Engineer: The target is basic phospholipase A2 10, with this sequence: SLLQFNKMIKFETRKSGVPFYAAYGCYCGWGGRRPKDPTDRCCFVHDCCYGKLTKCNTKWDIYSYSLKSGYITCGKGTWCKEQICECDRVAAECLRRSLNTYKNEYMFYPDSRCRGPPEYTC

The starting design is a 68-residue minibinder: NPNMTEQQREEAIEFMEAVSTIFESVRGDASGDLVRRTEEALAAEDLELLEAVLKELIEVAKARKRRQ

This is the structural model for those sequences.
């Protein structure tokens, strides 16, 4: 679920998903047109990952996971639960790798500043 | 909710704390209706209602940033 994803993000980055990633750039939160930076690209890929799971409740389905020393593991469950967890895990790790370019300027980024042609090749 | 595991409750508490933090940050710019609904969502611990008010609180924050 989004709550589990929020906890994974905090585990990896020490920044809670809300507010640091809930409206970051053009893709983090509720989609956009073109990723601004590496952090925003993590969110774009995550949106694509959920987009493949058309039969799953990606927002609210509760999966099994654990936060180990230094890494995240996804547990067993239904196919949807395992896939959603993998989407979230990969995104959280991606956000961790992208911290060195994180910009507070991109928090709560206005939709009007997401300009240019759409780039939606998943 | 009565069927939440301890882990699920911890996850919900962290989420509610984060929503509360953004709420207090933008409260001065939010409509009275949004303020009331946010307070209700937090008290009810209703995740869907919390997500709905969070989206609105984020729009308030974006509007403030547009003016900068």
């Amino acid at each position: 679920s989004l709550l589990q994803f929020n906890k994974m993000i905090k585990f990896e980055t020490r920044k809670s998903g809300v507010p640091f990633y809930a409206a970051y750039g053009c893709y983090c939160g509720w989609g956009g047109r073109r990723p601004k930076d590496p952090t925003d690209r993590c969110c774009f890929v995550h949106d694509c990952c959920y987009g493949k799971l058309t039969k799953c409740n990606t927002k609210w389905d509760i999966y099994s996971y654990s936060l180990k020393s230094g890494y995240i593991t996804c547990g067993k469950g239904t196919w949807c639960k395992e896939q959603i967890c993998e989407c979230d895990r990969v995104a959280a790790e991606c956000l961790r790798r992208s911290l060195n370019t994180y910009k507070n300027e991109y928090m709560f980024y206005p939709d009007s500043r997401c300009r240019g042609p759409p780039e939606y090749t998943c | 909710n009565p069927n939440m595991t301890e882990q699920q409750r911890e996850e919900a508490i962290e989420f509610m704390e984060a929503v509360s933090t953004i709420f207090e940050s933008v409260r001065g710019d939010a409509s009275g209706d949004l303020v009331r609904r946010t307070e209700e969502a937090l008290a009810a611990e209703d995740l869907e209602l919390l997500e709905a008010v969070l989206k609105e609180l984020i729009e308030v924050a974006k509007a403030r940033k547009r003016r900068q």

Where do they meet?

Analyst: Binder helix 1 lies against target Leu3, Lys7, Val18 and Tyr65. Helix 3 runs from target Lys59 and Trp60, past Trp30, to the loop around Phe108. Every structure and binding outcome here comes from computation rather than experiment.

Engineer: The first step is Leu47Ala, shortening a helix 3 side chain that rests on target Leu3 and Trp60. What happens?

Analyst: Predicted binding is improved, and this becomes the running best. Alanine reaches the same residues, so leucine's extra bulk seems unnecessary.

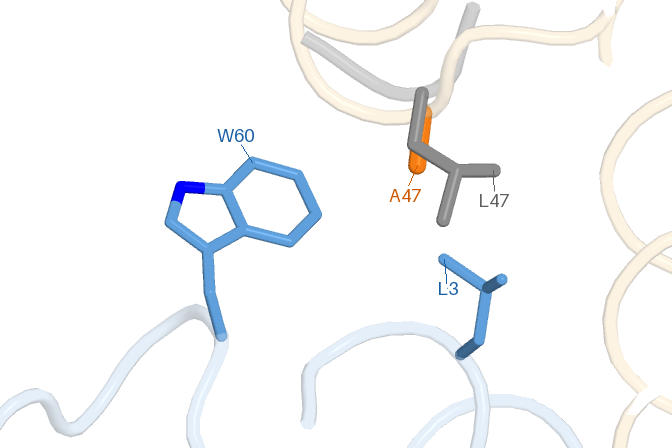
Leu47Ala beside target Leu3 and Trp60, with the old side chain gray, the new one orange and target residues blue. These views use one predicted model apiece and draw its polar contacts as dashes; the text counts only contacts that most of the models share.

Engineer: Next is Gln7Leu/Ile58Trp/Lys65Leu. Binder Gln7 hydrogen-bonds to target Tyr65, Ile58 sits against target Ala22, Ala23, Trp30 and Phe108, and Lys65 hydrogen-bonds to the target backbone at Glu105 and Met107.

Analyst: It is predicted to be severely damaging, and no reliable bound arrangement emerges. Tryptophan may crowd its site, and leucine side chains cannot form hydrogen bonds, but these effects cannot be separated.

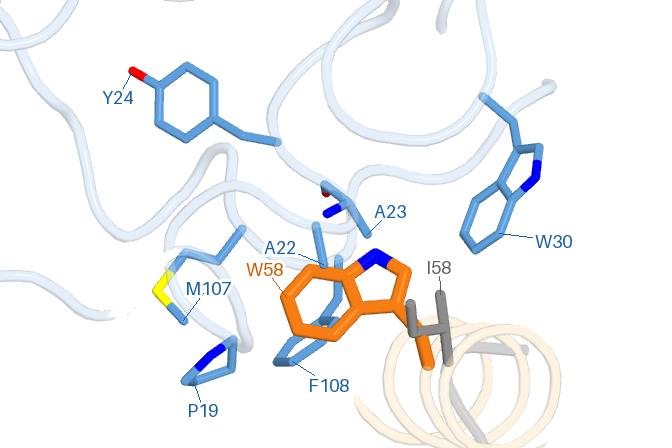
Ile58Trp laid onto the earlier pose, near target Ala22, Ala23, Trp30 and Phe108.

Engineer: What about Glu11Met/Lys65Leu? Besides that same lysine, it changes a glutamate that touches target Leu3, Gln4 and Lys7 and hydrogen-bonds to Tyr65.

Analyst: Computed binding goes down sharply, again without a dependable pose. Removing polar contacts from both helices is a plausible cause.

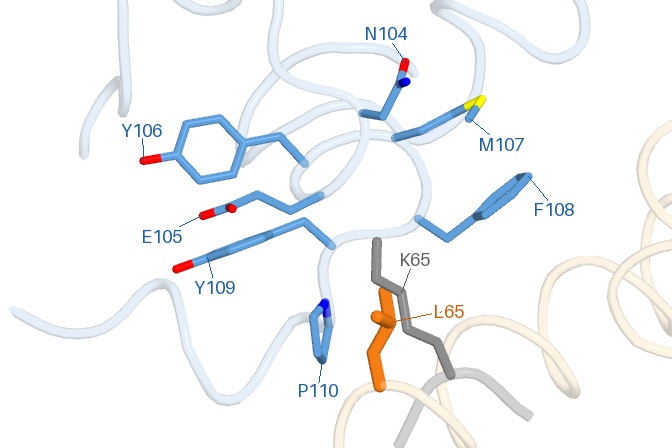
Lys65Leu beside target Glu105, Met107 and Phe108.

Engineer: And Gln7Val/Gln8Leu/Lys65Leu? Binder Gln7 and Lys65 make the hydrogen bonds already described, while Gln8 only grazes target Ile62.

Analyst: Predicted binding is greatly reduced. Val7 and Leu8 meet target Ile62, and Leu65 meets target Phe108, but binder Glu14 loses its salt bridge to target Lys7. The pose shifts, and the new hydrophobic contacts apparently fail to compensate.

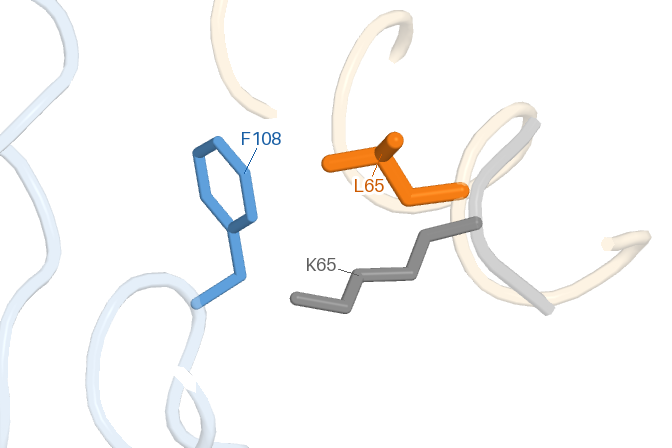
Lys65Leu near target Phe108, with the old binder laid onto the new pose.

Engineer: Glu48Arg/Glu51Asp changes two glutamates beside target Trp60. Glu51 also forms a salt bridge with target Lys59.

Analyst: The pair is predicted to be beneficial and is carried forward. Those contacts persist, and Asp51 also reaches target Leu2. The shorter acid may fit more closely, though either mutation could be responsible.

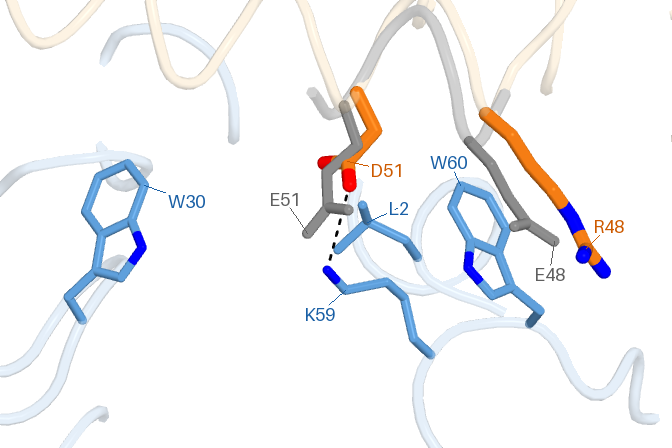
Glu48Arg/Glu51Asp with target Leu2, Trp30, Lys59 and Trp60.

Engineer: Arg66Glu reverses a charge next to target Pro110. Does that matter?

Analyst: Predicted binding is essentially unchanged, so the running best stays. Glutamate keeps the contact and adds a hydrogen bond to target Ser112, suggesting that this position has little charge preference.

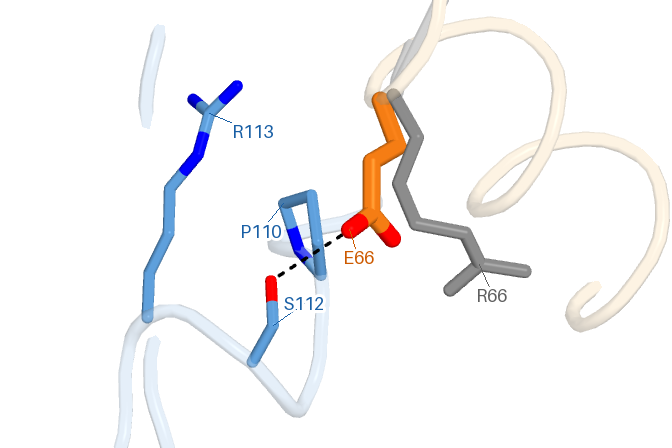
Arg66Glu near target Pro110, Ser112 and Arg113.

Engineer: Then Glu14Leu/Arg66Ala, replacing a salt-bridge partner of target Lys7 and the arginine on target Pro110?

Analyst: Computed binding goes up, and both mutations are kept. Leu14 lies along target Lys7 and Lys10, while Ala66 still touches target Pro110. Lysine's long hydrocarbon stem offers a surface that may suit leucine, although the alanine could contribute too.

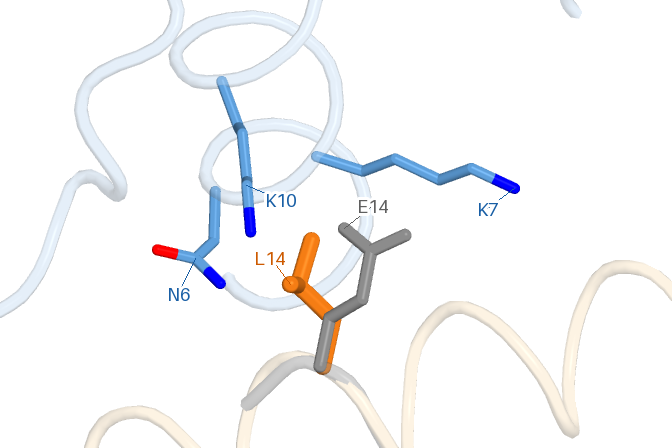
Glu14Leu beside target Asn6, Lys7 and Lys10.

Engineer: How does Gln7Glu/Lys65Ala fare? Gln7 rests on target Tyr65. Lys65 bonds to the target backbone, lies against target Glu105 and Pro110, and hydrogen-bonds through its own backbone to target Arg113.

Analyst: It is predicted to be deleterious. Glu7 only brushes target Lys7 and Tyr65, and Ala65 scarcely reaches target Phe108. Losing the lysine's network is the likely cost, though it is not isolated.

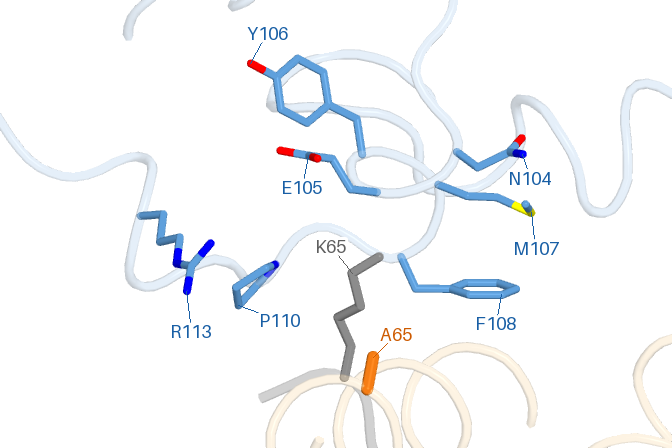
Lys65Ala with target Glu105, Met107, Phe108, Pro110 and Arg113.

Engineer: Glu10Asp/Glu11Ile alters a salt bridge to target Lys7 and the hydrogen bond to target Tyr65, respectively.

Analyst: That step is predicted to be highly damaging. Ile11 contacts target Leu3, Asp10 only skims it, and binder Leu14 leaves both target lysines. Helix 1 probably depends on polar contacts here for its alignment.

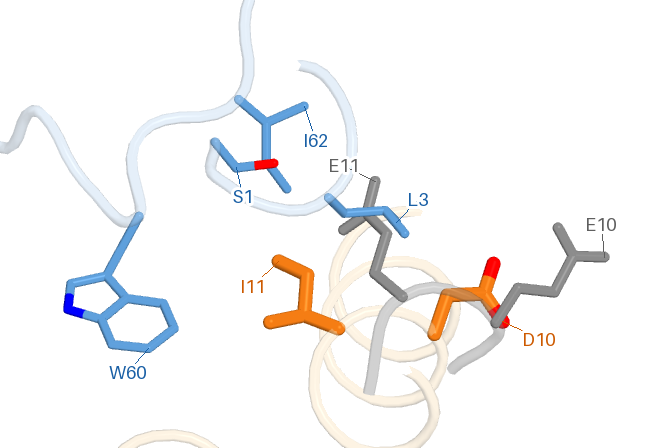
Glu10Asp/Glu11Ile near target Leu3, Trp60 and Ile62, with the old binder laid onto the new pose.

Engineer: What of Ala18Gly, which removes a methyl group facing target Val18?

Analyst: It is predicted to be advantageous and joins the running best. Glycine makes only faint contact with target Val18 and Pro19, but binder Leu14 gains target Asn6 and Ser16. Glycine usually costs helix stability, yet here it may let the helix settle closer.

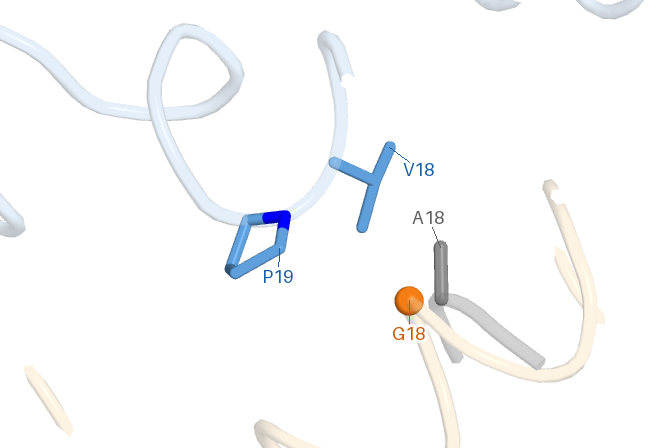
Ala18Gly opposite target Val18 and Pro19.

Engineer: Phe15Met replaces a ring nestled among target Leu2, Leu3 and Val18.

Analyst: The swap is predicted to be neutral and is not kept. Methionine touches target Leu3, Asn6 and Val18, so a flexible hydrophobic chain seems able to stand in for the ring.

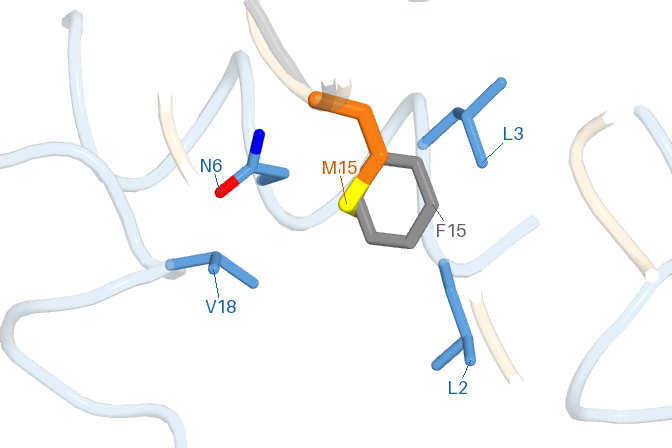
Phe15Met among target Leu2, Leu3, Asn6 and Val18.

Engineer: And Phe15Ile/Ile58Pro, changing that ring and the isoleucine on target Ala22, Ala23 and Trp30?

Analyst: Predicted binding is drastically reduced, with no trustworthy placement of the binder. Proline probably disrupts helix 3, and the branched isoleucine may also fit poorly at position 15.

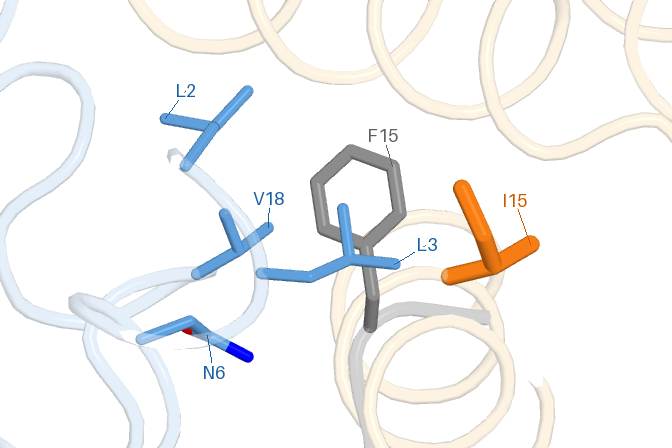
Phe15Ile laid onto the earlier pose, near target Leu2, Leu3, Asn6 and Val18.

Engineer: Next comes Leu14Phe/Ile22Lys/Arg48Leu. Leu14 touches target Asn6, Lys7, Lys10 and Ser16, Ile22 touches target Pro19 and Phe108, and Arg48 touches target Trp60.

Analyst: Computed binding goes down steeply. The new residues keep most of those partners, though Lys22 loses target Pro19 and some packing elsewhere disappears. The contacts explain little, but placing a charge against target Phe108 may be costly.

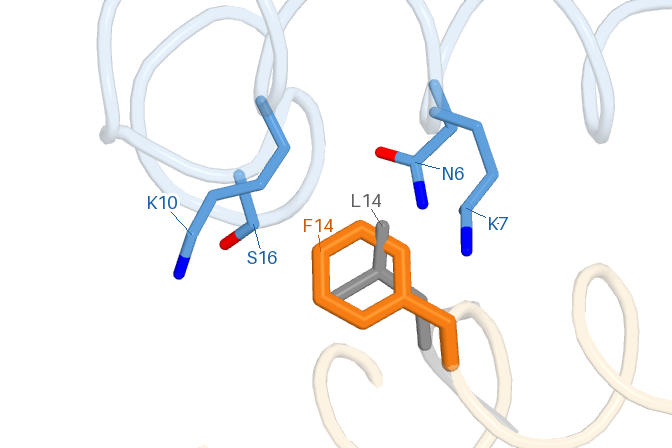
Leu14Phe with target Asn6, Lys7, Lys10 and Ser16.

Engineer: Val19Trp enlarges a residue that hardly reaches target Val18. What follows?

Analyst: Predicted binding is reduced. Tryptophan covers target Val18 and Ala22, but binder Leu54 and Ile58 lose their respective contacts with them. It seems to displace existing packing.

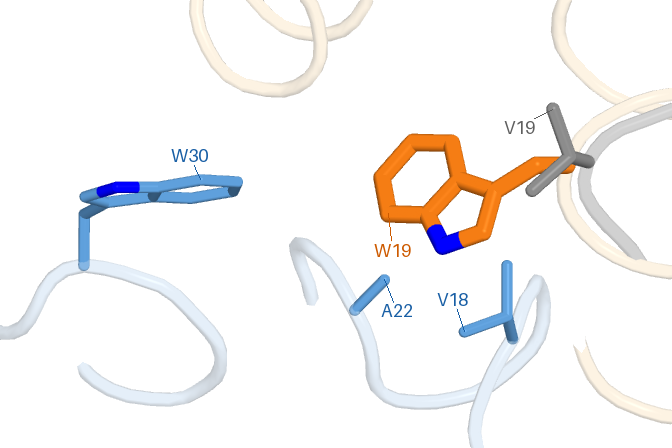
Val19Trp near target Val18, Ala22 and Trp30.

Engineer: Ile22Trp/Lys62Ser changes two neighbors of target Phe108. Lys62 also forms a salt bridge with target Asp111.

Analyst: Together they are predicted to be strongly deleterious. Trp22 spreads across target Val18, Pro19, Ala22, Ala23 and Phe108, while Ser62 has no lasting contact. Binder Leu14, Phe15 and Ala47 each lose some packing, so the large ring may be shifting the binder, though serine could share the blame.

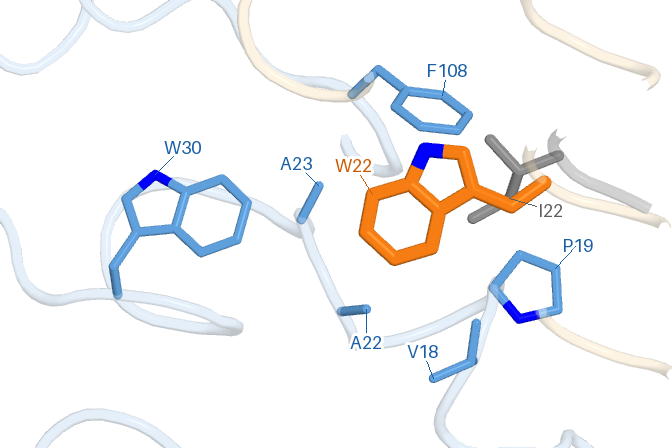
Ile22Trp among target Val18, Pro19, Ala22, Ala23 and Phe108.

Engineer: What about Leu14Tyr alone, at the patch formed by target Asn6, Lys7, Lys10 and Ser16?

Analyst: Computed binding goes far down. Of that patch, tyrosine retains only Lys7, and binder Arg48 comes away from target Trp60. The long, hydroxyl-tipped ring apparently cannot fit without rearranging the interface.

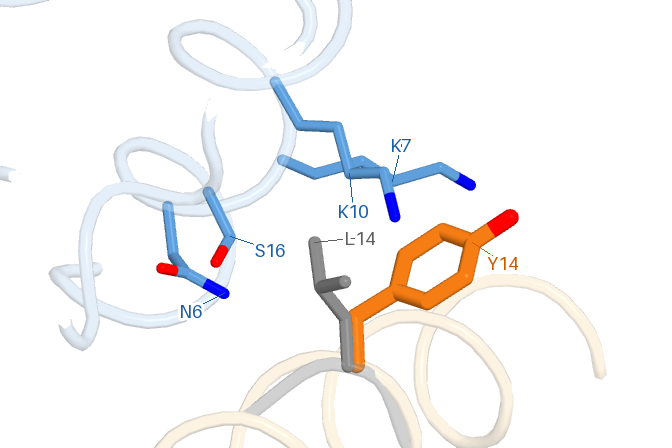
Leu14Tyr beside target Asn6, Lys7, Lys10 and Ser16.

Engineer: Arg48Ile/Lys62Asn replaces the arginine on target Trp60 and the lysine paired with target Asp111.

Analyst: This is predicted to be tolerated, with no clear gain, so the running best stands. Ile48 keeps target Trp60 and Asn62 keeps target Phe108. The salt bridge is gone, which suggests it is dispensable.

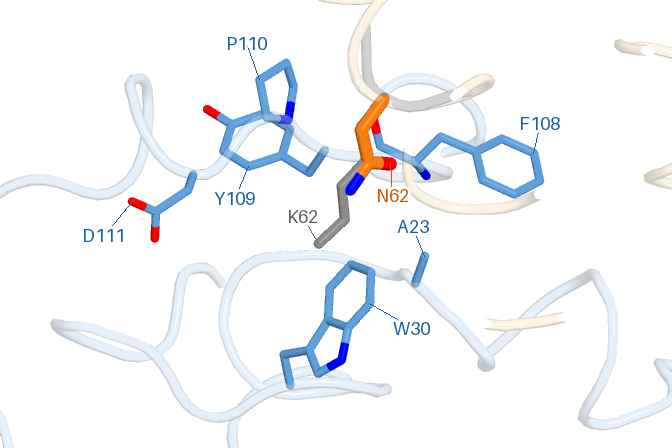
Lys62Asn near target Phe108, Tyr109 and Asp111.

Engineer: How about Glu6Pro/Glu11Asp/Ala12Leu? Glu6 has no stable target partner, Glu11 hydrogen-bonds to target Tyr65, and Ala12 just brushes target Leu3.

Analyst: Predicted binding is improved, and all three are carried forward. Asp11 keeps the hydrogen bond and adds a salt bridge to target Lys7, Leu12 settles against target Leu3, and Pro6 stays off the interface. Positions 11 and 12 are plausible contributors, but neither is isolated.

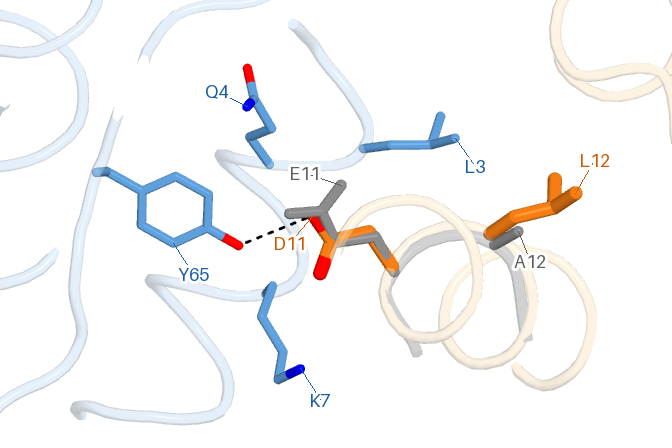
Glu11Asp/Ala12Leu with target Leu3, Gln4, Lys7 and Tyr65.

Engineer: And Asp11Leu/Gly18Trp/Lys65Asn? It changes that aspartate, the glycine facing target Val18, and the lysine bonded to the target backbone.

Analyst: It is predicted to be very damaging. Leu11 trades its polar contacts for target Leu3 and Trp60, Trp18 meets target Asn6 and Val18, and Asn65 bonds to the backbone of target Phe108 instead. Lost anchoring and added bulk probably combine to move the binder.

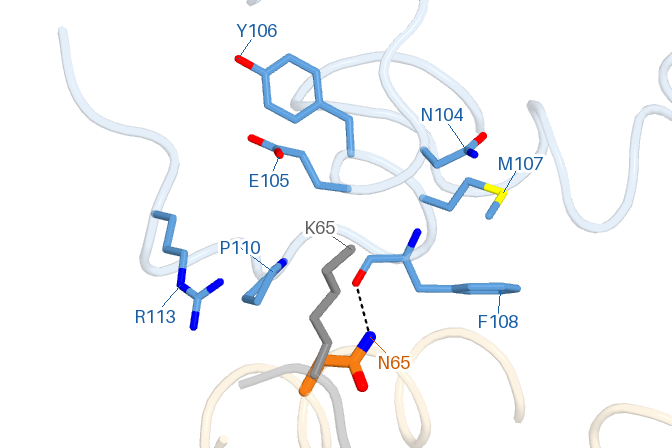
Lys65Asn beside target Glu105, Met107, Phe108 and Pro110.

Engineer: Which design ranks best overall?

Analyst: The one carrying Glu6Pro/Glu11Asp/Ala12Leu/Glu14Leu/Ala18Gly/Leu47Ala/Glu48Arg/Glu51Asp/Arg66Ala. Its predicted binding is greatly improved over the start, and its interface is modelled with confidence. Its sequence is: NPNMTPQQREDLILFMEGVSTIFESVRGDASGDLVRRTEEALAAEDARLLDAVLKELIEVAKARKARQ

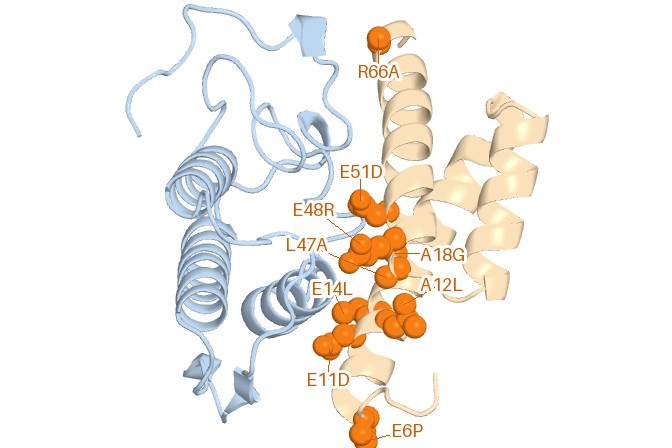
The final complex, with the target pale blue, the binder pale orange and side chains that differ from the start as orange spheres.

Engineer: So what does this target want from a binder?

Analyst: On helix 1, the predictions favor acids at positions 10 and 11 for target Lys7, with the latter also bonding to target Tyr65. They favor leucines at 12 and 14, phenylalanine or methionine at 15, glycine at 18 opposite target Val18, and isoleucine at 22 against target Phe108.

On helix 3, they favor alanine at 47, an acid at 51 for target Lys59, isoleucine at 58, and lysine at 65 for the target backbone. Every variant lacking that lysine has lower computed binding, although each carries other mutations too. Positions 48, 62 and 66 look more permissive.

The predictions disfavor tyrosine at 14 and tryptophan at 19. On the less direct evidence of combined mutations, they also disfavor hydrophobic residues at 11, tryptophan at 18, 22 or 58, lysine at 22, and proline at 58. Added bulk appears worthwhile only where it leaves the surrounding contacts in place.